Biochemist: The target is a bacterial MaoC-like domain-containing protein, with this sequence: MKKRYFEDLREGEQLICEPVAMTREAIIEFGRQFDPQPFHIDDGAAKASLFGGLVASSLHTLSACTRAVVEAQGNVAILSGVGMHAVKMFNPVRPGDILTVNARWTELRKSRSKPDRGFASILCKVVNQRNEPVIEYGYRYLVTCRNFS

The starting binder is this 90-residue minibinder: SYAPLDGFIKRFSNVYEVDLEKHRAAARELYLETLRNAAEYRKASMREVNERVAEVFEKVAERHPDVSEWELPILRSLALSFIFHVRLNP

Co-folded model of the target and the binder:
Amino acid sequence: MKKRYFEDLREGEQLICEPVAMTREAIIEFGRQFDPQPFHIDDGAAKASLFGGLVASSLHTLSACTRAVVEAQGNVAILSGVGMHAVKMFNPVRPGDILTVNARWTELRKSRSKPDRGFASILCKVVNQRNEPVIEYGYRYLVTCRNFS
Amino acid sequence: SYAPLDGFIKRFSNVYEVDLEKHRAAARELYLETLRNAAEYRKASMREVNERVAEVFEKVAERHPDVSEWELPILRSLALSFIFHVRLNP
């Protein structure tokens, strides 16, 4: 797989992600491990909650969508993640939901102080199988330049 | 009944900002293949799913040369969504 450098990225370039299946088992496992709110792990508690049933941790949803994005971006010369931004939650994720991820490169800027790198963000917009919004967020990377100037 | 197919086409067209309706015949072939083999897809590991999808998709893409290089990955993602649908919502 050919390595892509900062200069190879284009503003608005779409990443074609595989769908994200949010299984009951994965929701409970993630909740127990990383976000043990009762409504993520126990059906009885979830039914009694405002959600009326089991829902995935938002951290799980972020992680699963980001995996799909990382797999879709390919061999990009990433130096590091810089941070996430503009995280918005909409509809909850439930067992059996199938998420469709719209991801695009955006905010491409060469570093002013380090000519060998640039900043690049991916903006993600995610809907479920009923075309309802689930989550939006940005993830910023530091990416190696092929050529210095 | 192909009522779920309409929903998939509309959703993917909206998400990827393309007109997938013009490739309904290709999408329908992928959808029918999934339905015909639903039991196998439910039992399969994800590695096996990916292998079968690669084989099926290659044949469908050959039969539909009007699908552009940019649209092929979208149809592959759509095919996986059909499979996840039958695995998770029998």
């Amino acid at each position: 797989m050919k390595k892509r450098y900062f200069e190879d990225l284009r503003e608005g370039e779409q990443l074609i992600c595989e769908p994200v299946a949010m299984t009951r088992e994965a929701i409970i496992e993630f909740g127990r491990q990383f976000d043990p709110q009762p409504f993520h792990i126990d059906d009885g508690a979830a039914k009694a909650s405002l959600f009326g049933g089991l829902v995935a941790s938002s951290l799980h949803t972020l992680s699963a969508c980001t995996r799909a994005v990382v797999e879709a971006q390919g061999n990009v010369a990433i130096l590091s993640g810089v941070g996430m931004h503009a995280v918005k939650m909409f509809n909850p994720v439930r067992p059996g939901d199938i998420l469709t991820v719209n991801a695009r490169w955006t905010e491409l800027r060469k570093s002013r102080s380090k000519p060998d790198r640039g900043f690049a963000s991916i903006l993600c917009k995610v809907v479920n199988q009923r075309n309802e919004p689930v989550i939006e967020y940005g993830y910023r990377y530091l990416v190696t330049c092929r050529n210095f100037s | 009944s192909y009522a779920p197919l309409d929903g998939f086409i509309k959703r993917f067209s909206n998400v990827y900002e393309v007109d997938l309706e013009k490739h309904r015949a290709a999408a329908r072939e992928l959808y029918l293949e999934t339905l015909r083999n639903a039991a196998e897809y439910r039992k399969a590991s994800m590695r096996e799913v990916n292998e079968r999808v690669a084989e099926v998709f290659e044949k469908v893409a050959e039969r539909h040369p009007d699908v552009s290089e940019w649209e092929l990955p979208i149809l592959r993602s759509l095919a996986l969504s059909f499979i996840f649908h039958v695995r998770l919502n029998p």

Structural biologist: The structures here are computed rather than measured, as is every verdict on whether an edit strengthens, weakens or preserves binding.

Biochemist: The first step is F12R, in the binder's helix 1. What happens?

Structural biologist: The predicted effect is negative. An aromatic ring gives way to a long, positively charged side chain, but neither version can be placed reliably on the target, so no contact explains the result. The starting design remains the incumbent, meaning the best design so far and the one each edit is made on.

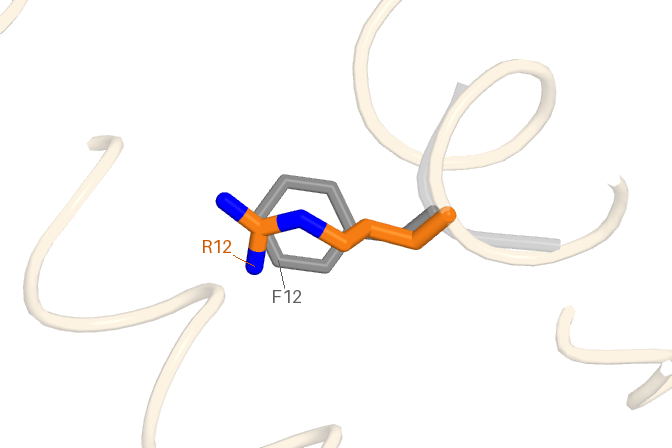
Binder edit F12R, with the old binder laid onto the new pose, the old side chain gray and the new one orange; target residues, blue in close-ups, are too distant to be drawn here. These views use one predicted model apiece and draw its polar contacts as dashes; the description keeps to bonds found in a majority of the models.

Biochemist: What about L80N, in helix 4?

Structural biologist: It scores below the incumbent. Asparagine is close to leucine in size but polar. Losing a hydrophobic side chain may matter, though that is only a guess while the binder's placement is uncertain.

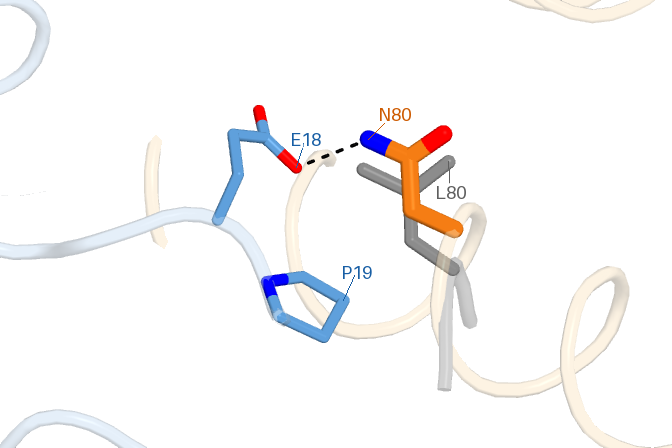
Binder edit L80N, with target residues E18 and P19.

Biochemist: Back in helix 1, how does N14D fare?

Structural biologist: It is predicted to be deleterious. Aspartate keeps roughly the shape of asparagine and adds a negative charge. With no dependable model of either complex, I can't say what that charge meets.

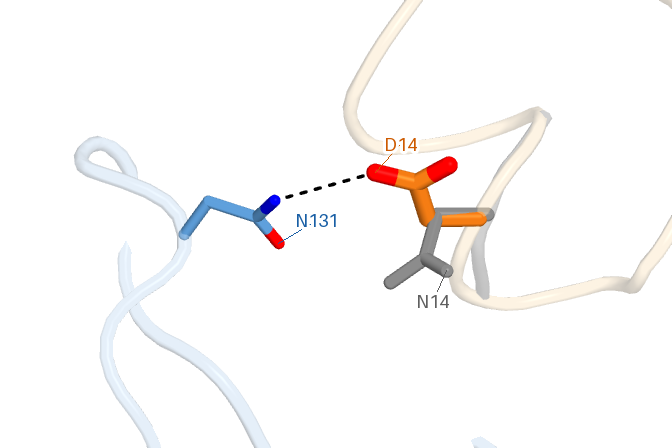
Binder edit N14D, with target residue N131.

Biochemist: And N14Q, at the same position?

Structural biologist: That also comes out behind. Glutamine keeps the neutral amide and extends it by a carbon, so added charge cannot be the common explanation for both results. The binding geometry is still unresolved.

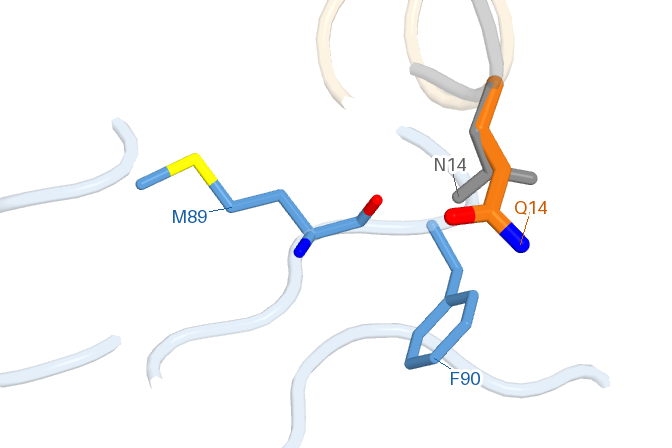
Binder edit N14Q, with the old binder laid onto the new pose, beside target residues M89 and F90.

Biochemist: Next door in the binder is V15Y. What does it do?

Structural biologist: Its predicted effect is negative. A small branched side chain becomes a large aromatic one with a hydroxyl group. Neither structure is certain enough to show whether that bulk interferes with the target.

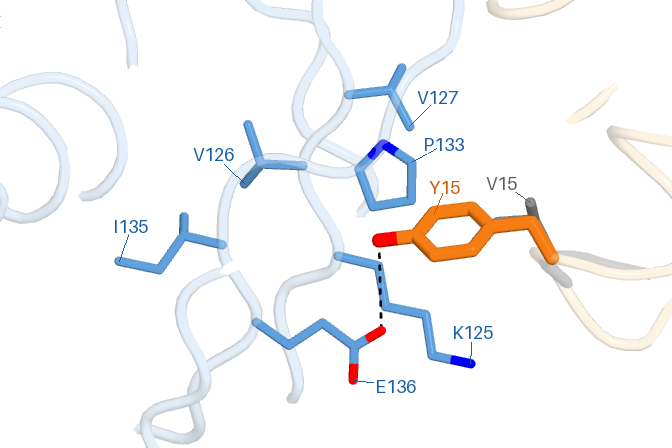
Binder edit V15Y, with the old binder laid onto the new pose, near target residues including K125, V127, P133 and I135.

Biochemist: Suppose the tyrosine goes into helix 4, as L80Y?

Structural biologist: The design comes out behind in the prediction. Tyrosine retains plenty of nonpolar surface, but it is longer and flatter than leucine. Again there are no trustworthy contacts to interpret, and the leucine stays.

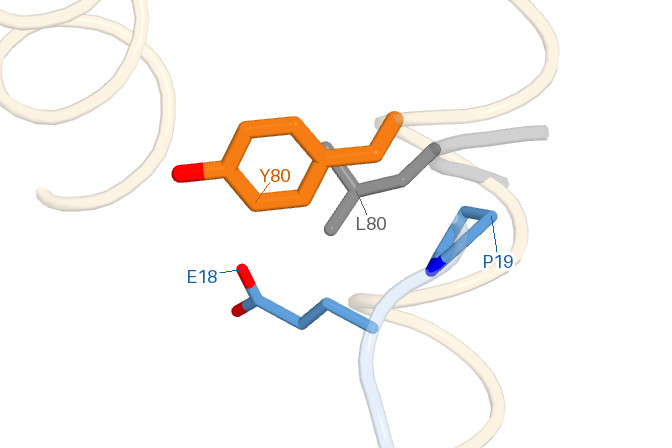
Binder edit L80Y, with target residues E18 and P19.

Biochemist: How about I74Q, earlier in that helix?

Structural biologist: It scores below the incumbent, which is still the starting design. A branched hydrocarbon becomes a polar amide. Since the docking is unsettled before and after, I can't tell whether the cost lies at the interface or within the binder.

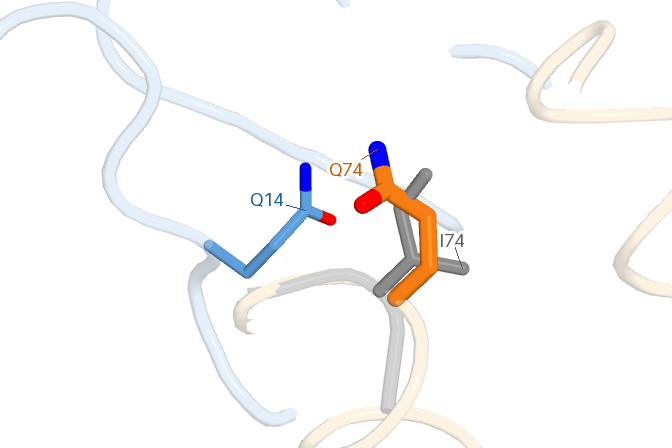
Binder edit I74Q, with the old binder laid onto the new pose, beside target residue Q14.

Biochemist: The next step is P73R, also in helix 4. How does it compare?

Structural biologist: It comes out far ahead in the prediction and becomes the incumbent. The binder now has a well-defined placement, with its R73 lying against the target's I16. Proline lacks the backbone NH needed for helical hydrogen bonding, so removing it plausibly steadies helix 4. Arginine's long hydrocarbon stem also suits an isoleucine neighbor. This edit doesn't separate the value of losing proline from that of gaining arginine.

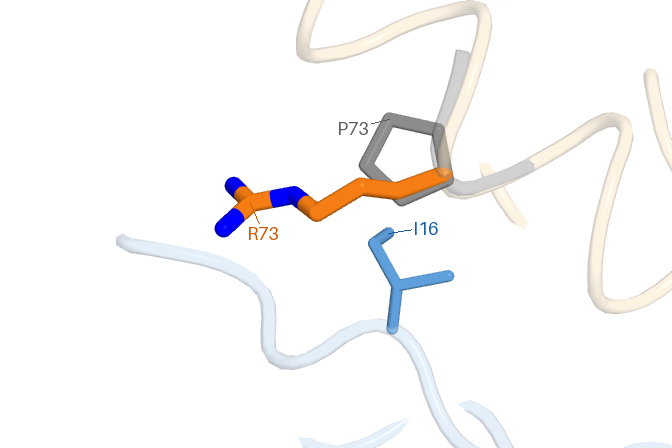
Binder edit P73R, with target residue I16.

Biochemist: With R73 carried forward, what does F84V do, farther along helix 4?

Structural biologist: It is predicted to be deleterious. Valine meets the target's P19, A21 and I98, just as phenylalanine does, but elsewhere the salt bridge between binder R76 and target E18 disappears. Valine branches close to the backbone and is less comfortable in a helix, so it may subtly shift how this one sits.

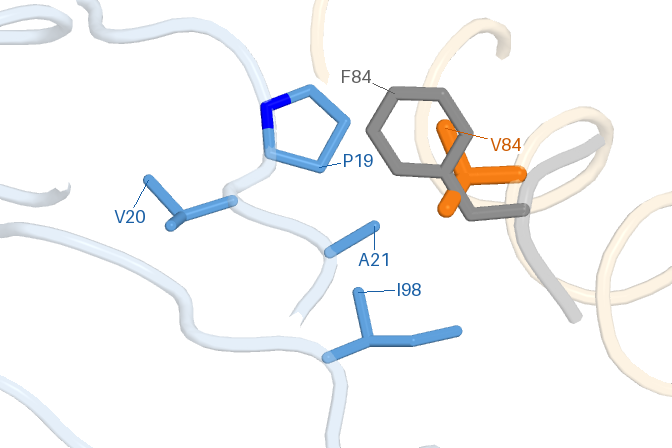
Binder edit F84V, with target residues P19, V20, A21 and I98.

Biochemist: What is the verdict on N14R, in helix 1?

Structural biologist: It is predicted to be neutral. Asparagine only grazes the target's N131, and arginine does no more despite its reach and charge. The position appears peripheral in this pose, and the incumbent keeps N14.

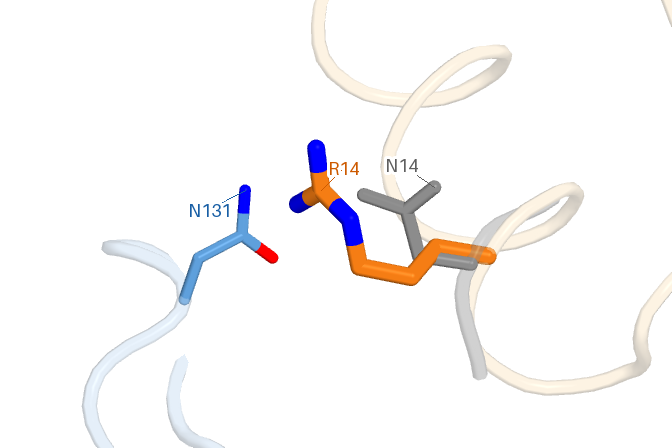
Binder edit N14R, with target residue N131.

Biochemist: Moving to helix 3, what about N50K?

Structural biologist: The predicted effect is positive, and K50 joins R73 in the incumbent. The asparagine has no consistent contact with the target, whereas lysine forms a salt bridge with the target's E18. Its length and positive charge probably let helix 3 engage a carboxylate that the short, neutral amide cannot.

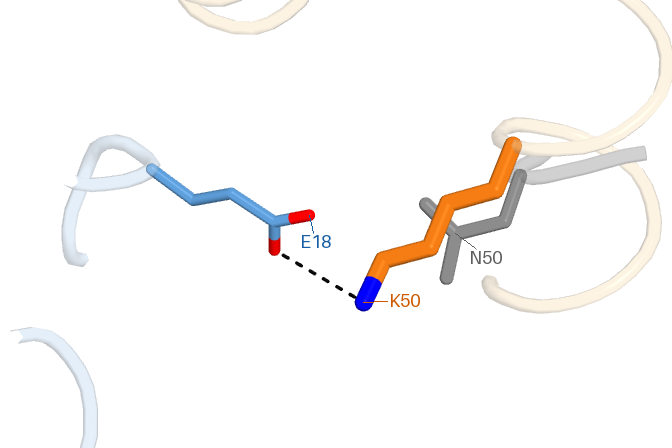
Binder edit N50K, with target residue E18.

Biochemist: How does F12W turn out, in helix 1?

Structural biologist: It scores far below the incumbent. Either ring rests on the target's T100, but with tryptophan the surroundings change. Binder R11 loses its packing against target V127 and N131, and binder Y16 loses a backbone hydrogen bond to target Q14. My inference is that the larger ring keeps its own contact at the price of displacing its neighbors.

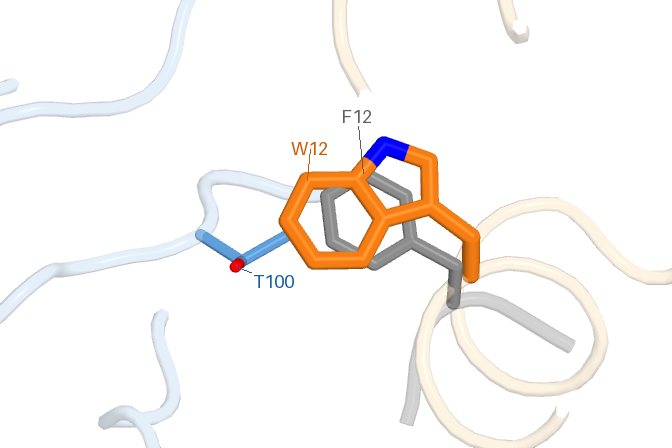
Binder edit F12W, with target residue T100.

Biochemist: And R11I, one residue earlier?

Structural biologist: It is predicted to be strongly beneficial, so the incumbent now carries I11, K50 and R73. Arginine lies along the target's V127, Q129 and N131 and hydrogen bonds to the Q129 backbone. Isoleucine gives up that bond and V127, keeps the Q129 and N131 packing, and adds target T100.

Nearby, binder F8 settles against target I98 and Q129. Binder V15 switches its backbone hydrogen bond from target N102 to Q14, while binder Y16 loses its bonds to target Q14 and the V101 backbone. A compact hydrophobic residue seems to let helix 1 seat more snugly, and that packing apparently outweighs the lost hydrogen bonds.

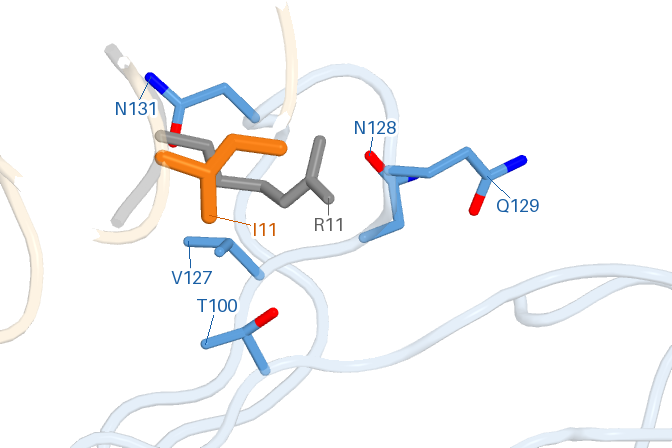
Binder edit R11I, with target residues T100, V127, N128, Q129 and N131.

Biochemist: In helix 3, what follows from K50L?

Structural biologist: It comes out behind. The lysine's salt bridge to target E18 is replaced by a glancing contact from leucine, which cannot pair with a carboxylate. Since lysine is also preferred to asparagine here, the positive charge is the likely asset.

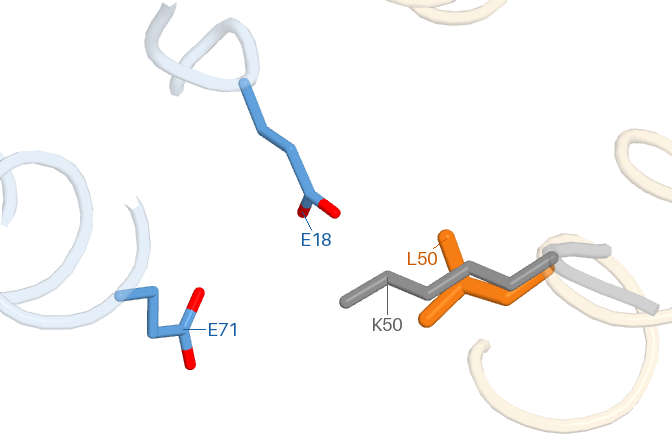
Binder edit K50L, with target residues E18 and E71.

Biochemist: What does S81F do, in helix 4?

Structural biologist: The predicted effect is negative. Serine sits against target P19, and phenylalanine extends that contact to I98 and Q129. However, binder F8 loses its hold on those same residues, and binder I11 comes off target T100. Backbone hydrogen bonds return from binder V15 to target N102 and from binder Y16 to target Q14, evidently without compensating. The new ring seems to compete for surface that helix 1 already uses.

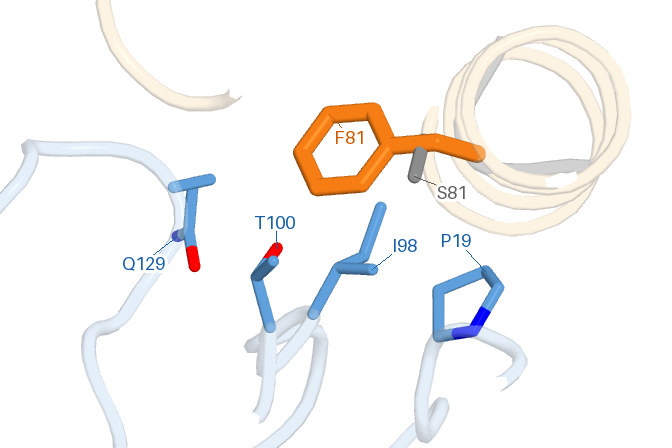
Binder edit S81F, with target residues P19, I98, T100 and Q129.

Biochemist: One turn along that helix, how does F84A compare?

Structural biologist: It comes out about level, and the incumbent keeps F84. In this background phenylalanine covers target P19, V20, A21 and I98. Alanine reaches only I98, but binder R76 gains a salt bridge to target E18 that the current incumbent lacks, which may offset the loss. Alanine also favors helices more than valine does, so side-chain shape could matter more than size here, although those two edits are made on different incumbents.

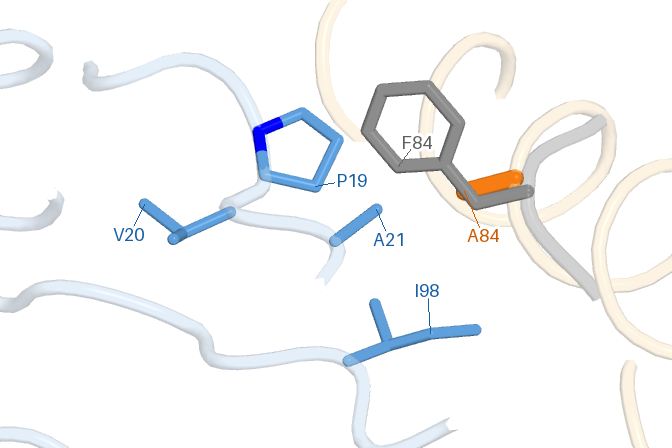
Binder edit F84A, with target residues P19, V20, A21 and I98.

Biochemist: Staying in helix 4, what about L80F?

Structural biologist: It is predicted to be neutral, so L80 stays. Both side chains lie against the target's E18 and P19, while binder S81 loses its contact with P19 in the variant. There appears to be room for a ring, but it finds no new partner.

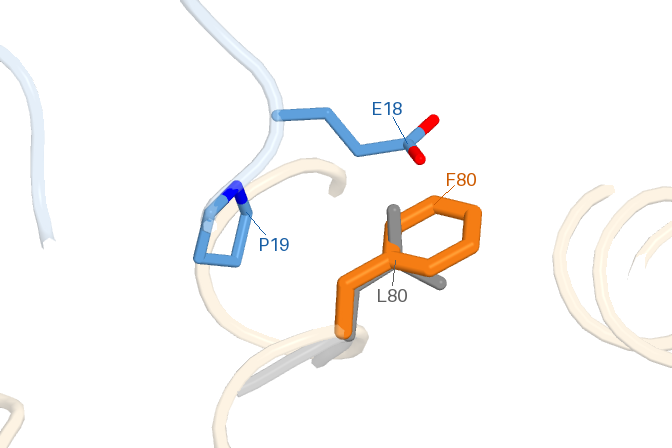
Binder edit L80F, with target residues E18 and P19.

Biochemist: How does F8M fare, in helix 1?

Structural biologist: It scores below the incumbent. Phenylalanine is seated against target I98 and Q129, which methionine merely brushes. Binder Y16 also stops packing against target Q14, although hydrogen bonds form from Y16 to the target's V101 backbone and from the binder's V15 backbone to target N102. A slender, flexible chain probably covers this patch less well than a broad ring.

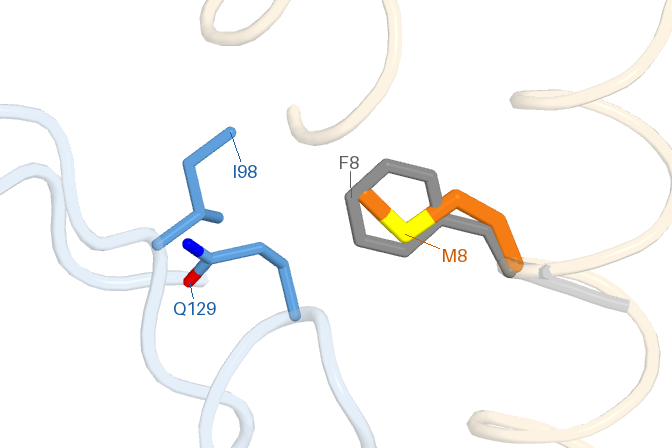
Binder edit F8M, with target residues I98 and Q129.

Biochemist: And F8L, at that same position?

Structural biologist: It is predicted to be deleterious as well. Leucine gives up target I98 and Q129 and finds no lasting replacement. The binder also loses V15's backbone bond to target Q14, Y16's packing against Q14, and F84's contact with target V20. In exchange, binder N14 hydrogen bonds to target N131, and the backbones of binder V15 and Y16 bond to target N102 and Q14, respectively. Together with the methionine result, this suggests that hydrophobicity is insufficient without the ring's reach and shape.

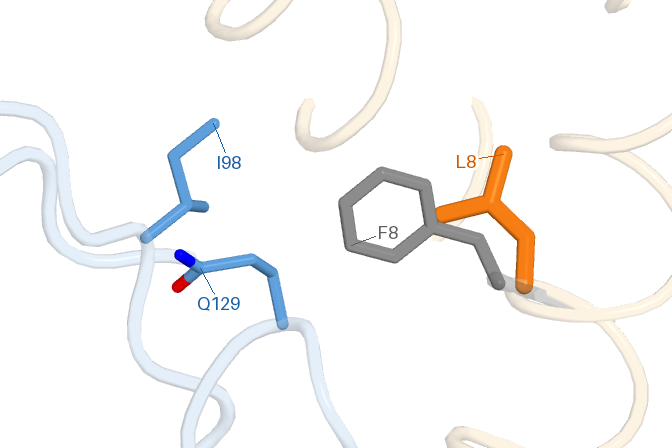
Binder edit F8L, with target residues I98 and Q129.

Biochemist: Which design is best overall?

Structural biologist: The one carrying R11I, N50K and P73R. It comes out far ahead of the starting design in the prediction, with a confidently modelled interface. Its sequence is: SYAPLDGFIKIFSNVYEVDLEKHRAAARELYLETLRNAAEYRKASMREVKERVAEVFEKVAERHPDVSEWELRILRSLALSFIFHVRLNP

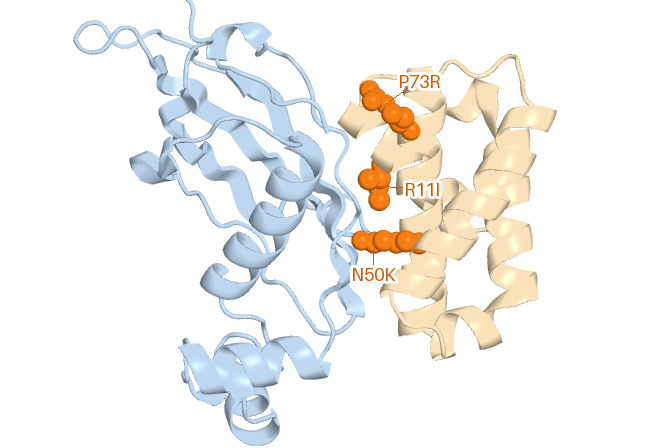
The whole final complex, with the target pale blue, the binder pale orange, and the side chains from binder edits R11I, N50K and P73R as orange spheres.

Biochemist: So what does this target want from a binder?

Structural biologist: The predictions favor two helices laid against its strands and adjoining loops. In binder helix 1, they favor an aromatic ring at position 8 for target I98 and Q129, a compact hydrophobic residue at 11 for target T100, Q129 and N131, and phenylalanine at 12 against T100. Binder V15 adds packing against target T100 and N102 and a backbone bond to Q14. Binder Y16 meets target Q14 and I16 and bonds to the C17 backbone.

In helix 4, binder W70, R73 and I74 gather around target I16, and binder S77 hydrogen bonds to the target's C17 backbone. Leucine or phenylalanine at binder position 80 and a small residue at 81 suit target P19. Binder F84 and L88 cover the area around target I98, though alanine is tolerated at 84. Complementary charges complete the interface, with binder K50 pairing with target E18 and binder E17 with target R104. The roles of binder Y16, E17, W70, S77 and L88 rest on modelled contacts alone, since no edit tests them.

On the binder, the predictions argue against proline at 73, valine at 84, an uncharged residue at 50, and methionine or leucine at 8. They also disfavor extra bulk at 12 or 81, where a larger side chain touches the target but costs its neighbors their contacts.